Target, an archaeal putative PIN-family toxin: MNTETNPDVVLDTNVLVSAALSDGPPYEILSLAEERRIISVTSQPILAELRDVLTRDRLPFTDEQVTDLTAKVSTMSRVIDPDISLTVIDADPDDDKILETAVAGDVEYIVSGDAHLRDLTTHAGIEIYSPTQFLEEIPV

Starting minibinder: RPSLADGFREGYRYFRSEVEEILENGGDPEEFLAEYDDDDDDDIYKQVRRDLQEIIDEVRREFRRQ

Here is the predicted structure of the unmutated complex.
Amino acid sequence: MNTETNPDVVLDTNVLVSAALSDGPPYEILSLAEERRIISVTSQPILAELRDVLTRDRLPFTDEQVTDLTAKVSTMSRVIDPDISLTVIDADPDDDKILETAVAGDVEYIVSGDAHLRDLTTHAGIEIYSPTQFLEEIPV
Amino acid sequence: RPSLADGFREGYRYFRSEVEEILENGGDPEEFLAEYDDDDDDDIYKQVRRDLQEIIDEVRREFRRQ
Repeated sequence: MNTETNPDVVLDTNVLVSAALSDGPPYEILSLAEERRIISVTSQPILAELRDVLTRDRLPFTDEQVTDLTAKVSTMSRVIDPDISLTVIDADPDDDKILETAVAGDVEYIVSGDAHLRDLTTHAGIEIYSPTQFLEEIPV
Repeated sequence: RPSLADGFREGYRYFRSEVEEILENGGDPEEFLAEYDDDDDDDIYKQVRRDLQEIIDEVRREFRRQ
């Protein structure tokens, strides 16, 4: 069934961060992306937000570790430039970067822990799942 | 050479270890969360707090079984 390509997926920043703070679905999804069983699609705005969160002094990551983690996410992903403006979606600004990346990347799925994004269920043919829903719905 | 997944687990291991130590000493691990309860309205830090609470609940359940 998954014969020629694995699905293109945008991982919301909150999924990437939770993968560092839990041993549950976000961590499992990150592992699938590292194994190339899904194709992570990301963008500089998402990577910048990830770096900003991981560098906060409340988290135990050194600057070297943050650089390594961010670089590894970038290297494993298809990094796109969403130089497009999405004004047709009534979403808050934090959601805009996720949707813009997903549309520009022509991805099949978005994975997000944010209820505002998940309440859309689909957008522009792109299906939006929580981490748990994604693991339940995607053939592996 | 450590995988990306191994690097991300550093945060998880850190917080589990802190919670275990607090419970072992008879303390309240939810006091640890006060460091993450600032005036910032950023939803991502609310998610961090929820993730940390789940670690506390997991370790607390394990502690009650010893």

The starting design covered a surface running from the target's Tyr27 and Leu30, across Ala20 and Leu21, to the loop holding Arg56, Arg58 and Pro60. All structures and binding effects here were computed rather than measured, and may be mistaken.

## Variant 1

Swapping in L4P + F15M + D43E + D51Y was predicted to weaken binding against the starting design, the first reference. Binder Leu4 had nestled against the target's Leu30, Val73 and Met76, Phe15 had rested on target Pro60, and Asp51 had hydrogen-bonded to target Ser18. The variant found no reliable pose, so no single swap could be blamed.

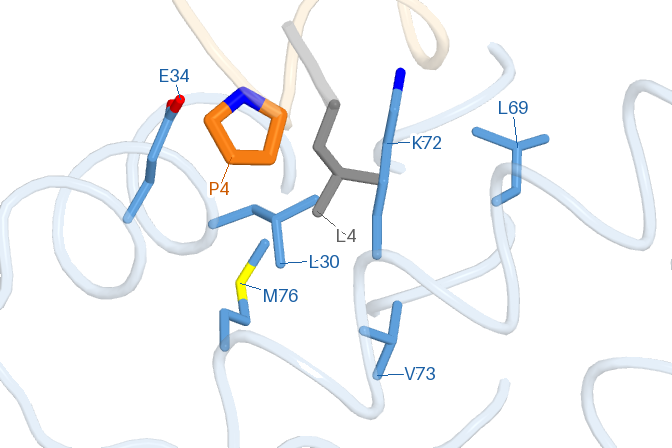
L4P near target Leu30, Glu34, Val73 and Met76, with the old side chain gray, the new one orange and target residues blue. Throughout, dashed lines are the polar contacts of just the one model drawn; a bond that most other predictions lack is treated as absent in the text.

## Variant 2

L4K + G11M + F15E + V48S rendered the binder less potent in the prediction, again with no dependable pose. Three hydrophobic contact residues became charged or polar, including binder Val48, which had touched target Leu21. Methionine may also have crowded the spot where binder Gly11 grazed the target's Ala20, Pro60 and Phe61.

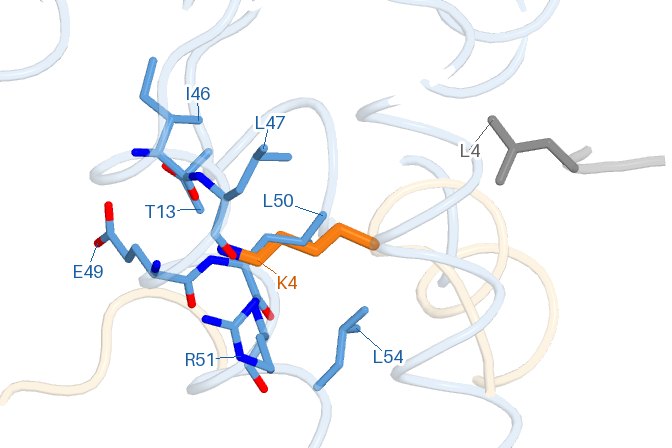
L4K, with the variant laid onto the earlier pose, near target Thr13, Leu47, Leu50 and Leu54.

## Variant 3

Computed scoring placed D6N + R9N + D51H + E58Q above the reference, which it replaced. Binder Asn9 stayed against target Tyr27 but lacked arginine's salt bridge to target Asp23. Binder His51 kept the hydrogen bond to target Ser18 and the contact with Leu21, and its ring also reached Ser22. Binder positions 6 and 58 made no steady contact before or after.

The pose shifted too, giving binder Gly11 a backbone hydrogen bond with target Ala20 and binder Glu35 one to target Arg58. The new seating may have helped, but the credit belonged to the four swaps together.

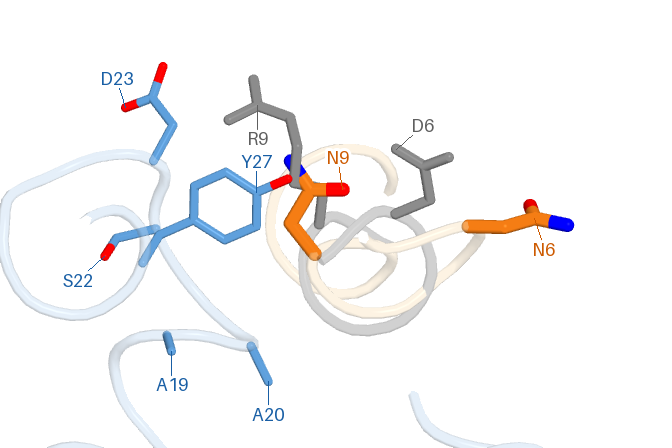
R9N and D6N near target Ala20, Ser22, Asp23 and Tyr27.

## Variant 4

Swapping in E10P was expected to make a stronger binder, and it became the reference. At the start of the binder's first helix, Glu10 had hydrogen-bonded to target Gln65, whereas proline packed against the target's Phe61 and Leu69. Next door, binder Asn9 gained contact with target Ala20 and a hydrogen bond to the Ser22 backbone. Proline sits comfortably in a helix's first turn, and its nonpolar ring probably suited this greasy patch better than a carboxylate.

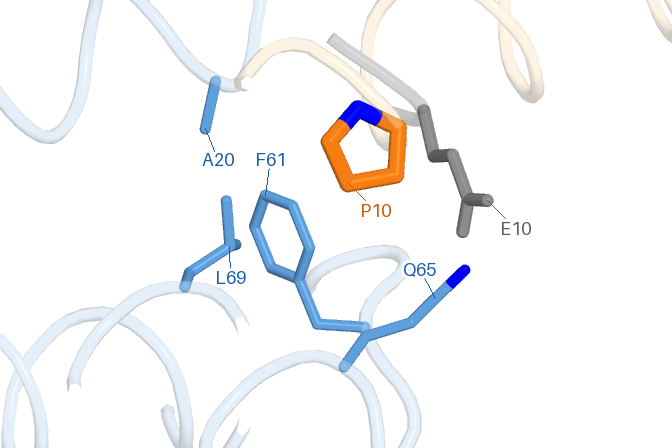
E10P near target Ala20, Phe61, Gln65 and Leu69.

## Variant 5

S3P left modelled potency about the same and was not kept. Neither serine nor proline held a steady contact from this spot in the binder's N-terminal loop. A new backbone hydrogen bond between binder Asn6 and target Lys72 brought no evident benefit.

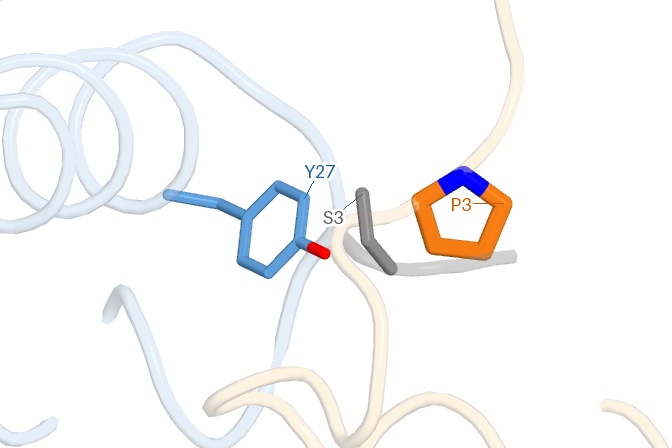
S3P near target Tyr27, with the old binder laid onto the new pose.

## Variant 6

F8L scored above the reference for predicted binding and was carried forward. Binder Phe8, in the same loop, had lain against the target's Tyr27, Leu30, Glu34, Lys72 and Met76. Leucine gave up Met76, kept the others and added Ser31, while binder Asn6 gained hydrogen bonds to the target's Tyr27 and Ser31. The smaller hydrophobe plausibly let the loop settle better against that target helix.

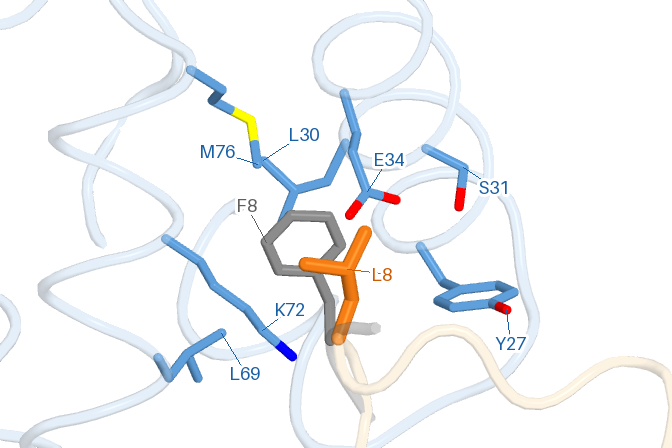
F8L near target Tyr27, Leu30, Ser31, Glu34, Lys72 and Met76.

## Variant 7

Swapping S3P into the new reference was predicted to give a roughly equal binder, and it was set aside. Binder position 3 still had no lasting partner, and binder Pro10 lost a contact with target Gln65 at no apparent cost.

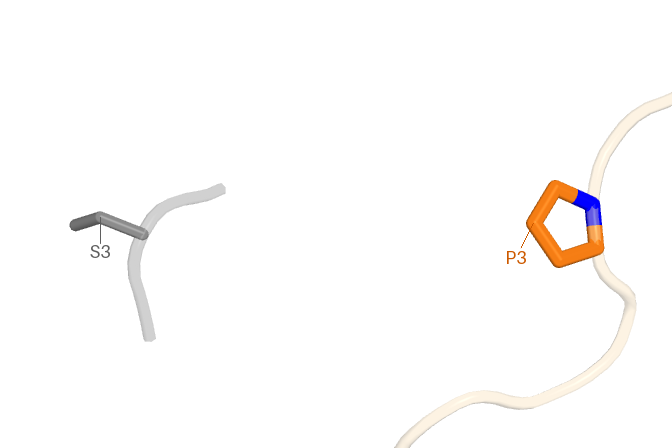
S3P, with the old binder laid onto the new pose and no target residue close enough to draw.

## Variant 8

F15M made the binder neither clearly more nor less potent in the model, so the reference stood. In the binder's first helix, methionine kept phenylalanine's contact with target Pro60 and also reached Leu21. A flexible hydrophobe apparently served as well as an aromatic ring.

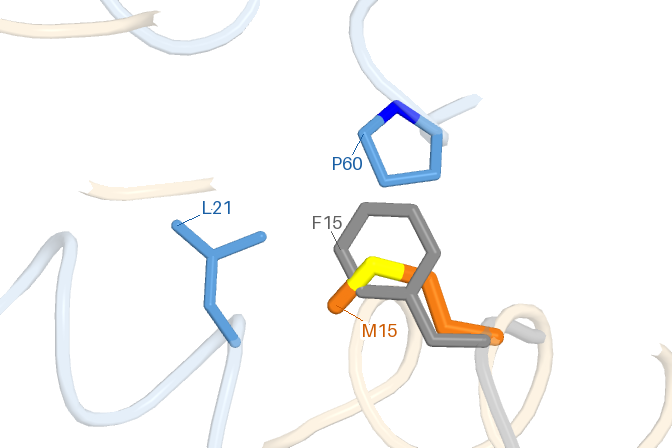
F15M beside target Leu21 and Pro60.

## Variant 9

Predicted binding for N9T + Y12Q + E35K + I44V fell far below the reference, and no trustworthy pose emerged. Binder Tyr12 had covered the target's Leu21, Ser22 and Asp23, hydrogen-bonding to Asp23 and, backbone to backbone, with Ala20. Glutamine lacked that broad ring, and threonine may have missed binder Asn9's bond to target Ser22.

Binder Lys35 also brought positive charge near target Arg58, and Val44 shortened a side chain that had touched the target's Val53 and Leu59. Any of these could have contributed.

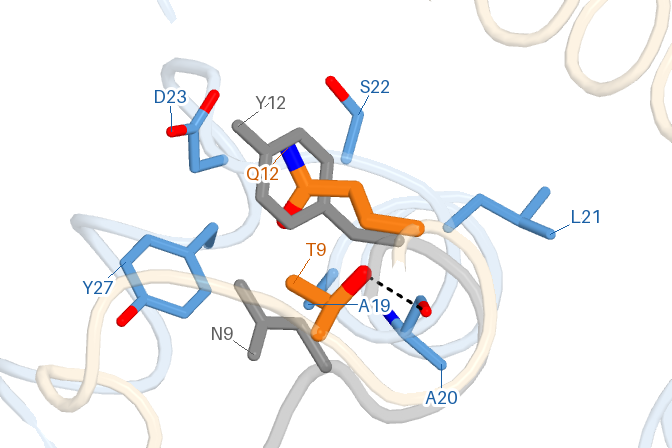
N9T and Y12Q near target Ala20, Leu21, Ser22, Asp23 and Tyr27.

## Variant 10

Swapping in S3P + E24R + D38R left expected binding about unchanged, and none was kept. Binder Pro3 made a backbone hydrogen bond to target Tyr27, while position 24 stayed clear of the target. In the binder's acidic loop, Asp38 had formed a salt bridge with target Arg58, and arginine instead packed against it despite the like charge.

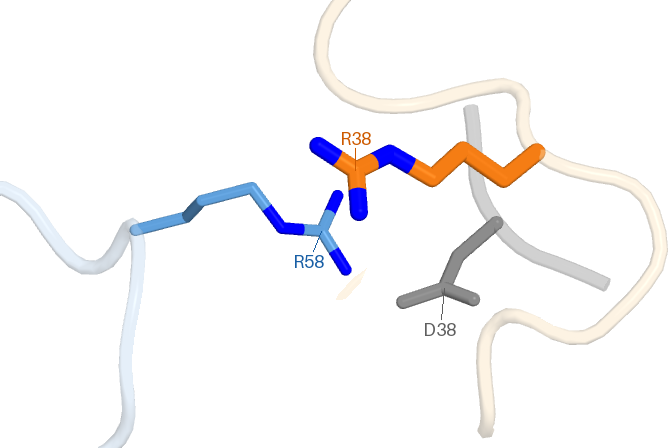
D38R beside target Arg58.

## Variant 11

D38R alone rendered the binder about equally potent by prediction, leaving the reference in place. Binder Arg38 again lay against target Arg58, this time also forming a salt bridge with Asp57. Arginines can stack their flat guanidinium groups, which may have offset the lost attraction.

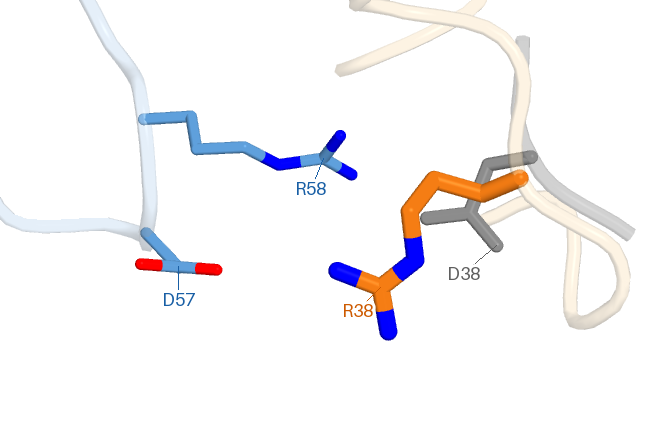
D38R beside target Asp57 and Arg58.

## Variant 12

Computed scoring put Y36W + D42A + I44A far below the reference, with no convincing pose. Binder Tyr36 had leaned on target Arg58 and hydrogen-bonded to its backbone, Asp42 had paired with target Arg56, and Ile44 had packed against the target's Val53 and Leu59. Tryptophan lacks the hydroxyl, and the alanines removed a charge and hydrophobic bulk. Disturbing several neighbouring anchors at once probably cost the binder its grip here.

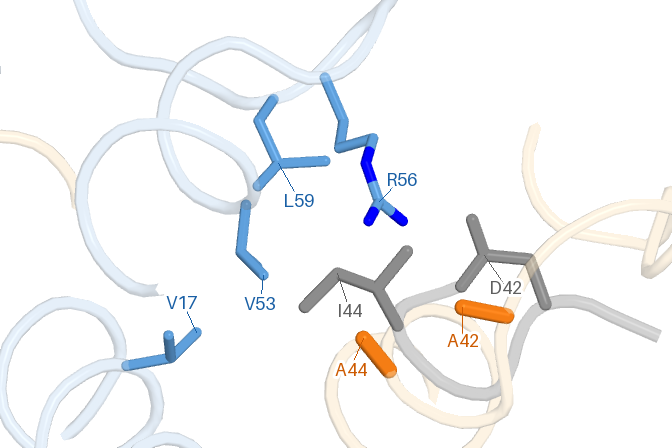
I44A and D42A, laid onto the earlier pose, near target Val17, Val53, Arg56 and Leu59.

## Variant 13

Swapping in S3P + L4P + Q47M was predicted to leave binding much as it was, and the set was dropped. Binder Pro3 only brushed target Asp23, and Pro4 retained leucine's backbone hydrogen bond to target Tyr27, so leucine seemed dispensable in this pose. On the binder's third helix, Gln47 had skimmed the target's Asn14, Val17 and Ser18, while methionine packed on the last two.

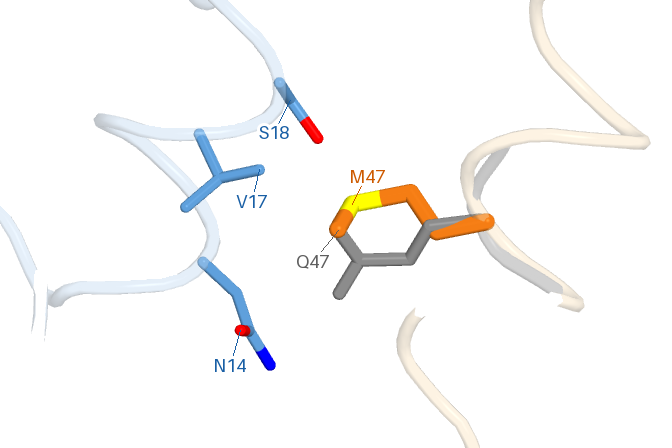
Q47M near target Asn14, Val17 and Ser18.

## Variant 14

D38R + D39E + Q47M rendered the binder more potent in the model and became the reference. Binder Arg38 traded the salt bridge for packing on target Arg58, and Met47 settled on target Val17. Binder position 39 made no steady contact with either side chain. Nearby, binder Asp41 took up a salt bridge with target Arg58, and binder Ile44 and Tyr45 gained packing on target Arg56.

D38R had been neutral alone, Q47M had appeared in a neutral set, and D39E was never isolated, so the gain could be assigned only to the combination.

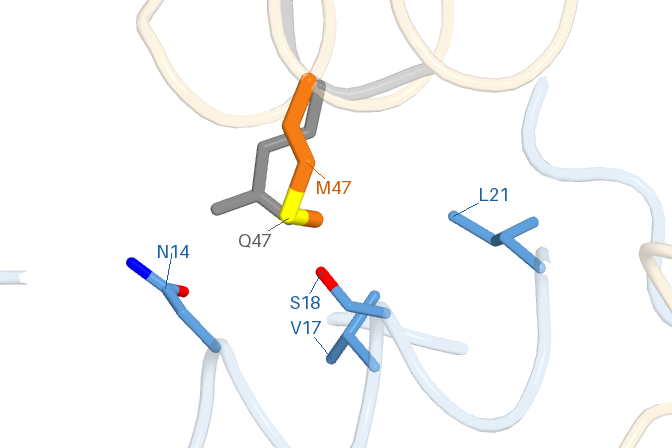
Q47M near target Asn14, Val17, Ser18 and Leu21.

## Variant 15

S3P scored about level with this reference in predicted binding and was not adopted. Binder position 3 again lacked a steady contact with either side chain.

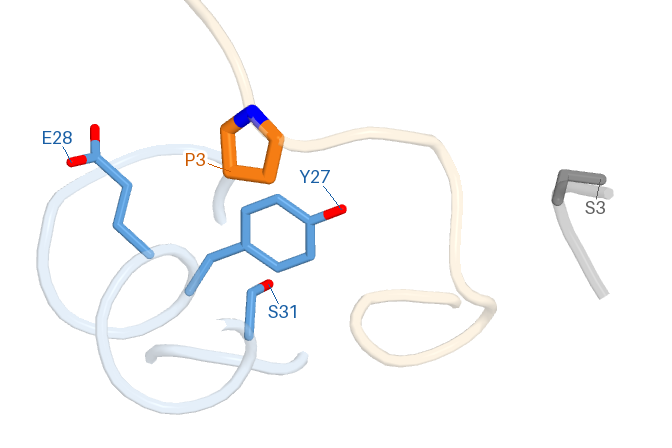
S3P near target Tyr27, Glu28 and Ser31, with the old binder laid onto the new pose.

## Variant 16

Swapping in D43P was expected to give a comparable binder, so the reference stayed. Neither residue engaged the target from the start of the binder's third helix. Binder Arg38 and Asp41 lost their packing and salt bridge with target Arg58, and binder Ile44 left target Arg56, suggesting that these contacts were not essential.

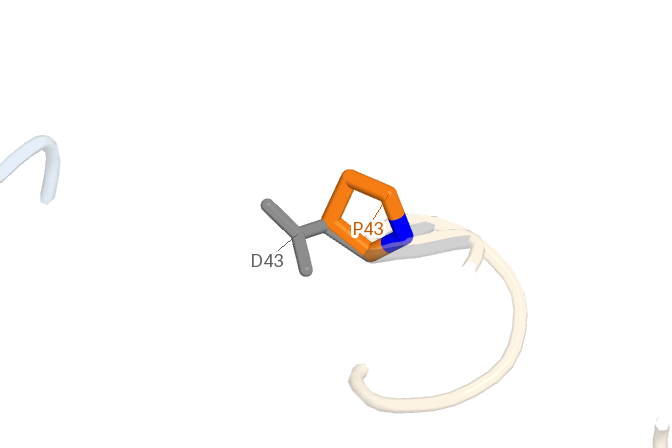
D43P, with no target residue close enough to draw.

## Variant 17

E24R left modelled potency essentially unchanged and was not kept. This position on the binder's first helix had no steady target contact, which probably explains why reversing its charge mattered so little.

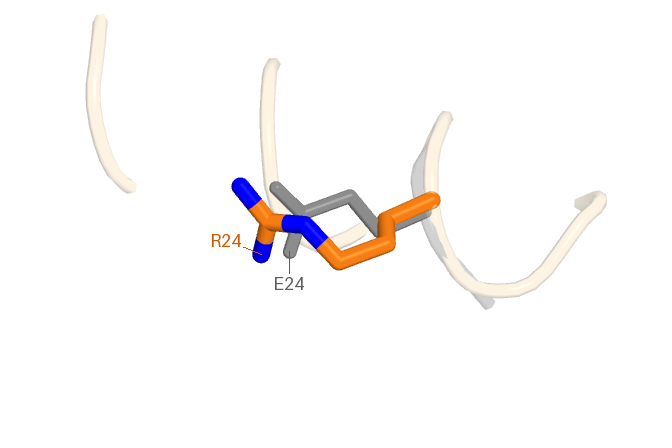
E24R, with no target residue close enough to draw.

## The best design and what the target wants

Variant 14 was the best overall, with a confidently modelled interface and far better predicted binding than the start. It carried D6N + F8L + R9N + E10P + D38R + D39E + Q47M + D51H + E58Q.

Final sequence: RPSLANGLNPGYRYFRSEVEEILENGGDPEEFLAEYDREDDDDIYKMVRRHLQEIIDQVRREFRRQ

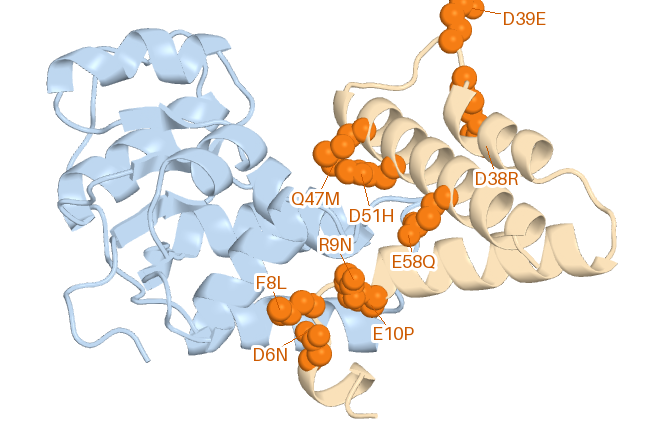
The final complex, with the target pale blue, the binder pale orange and side chains that differ from the start as orange spheres.

The predictions favored compact hydrophobes near the binder's N-terminus, the only gains traced to single swaps: Leu8 against the target's Tyr27 and Leu30, and Pro10 against its Phe61. Beside them, binder Asn9 bonded to the target's Ser22 backbone, while Gly11 and the aromatic Tyr12 paired their backbones with target Ala20. Binder position 15 accepted phenylalanine or methionine over target Pro60.

Further along, the favored design set binder Tyr36 against target Arg58, acidic Asp42 against target Arg56, and the hydrophobic Ile44 and Met47 against the target's Val53 and Val17. Binder Tyr45 lay along the target's Arg56 to Leu59, and His51 hydrogen-bonded to target Ser18. Single swaps at binder positions 3, 24, 38 and 43 mattered little.

The predictions argued against making several hydrophobic contacts polar at once, and against combined swaps that stripped binder Asn9, Tyr12, Tyr36, Asp42 or Ile44. Both large losses involved shrinking Ile44, though never on its own.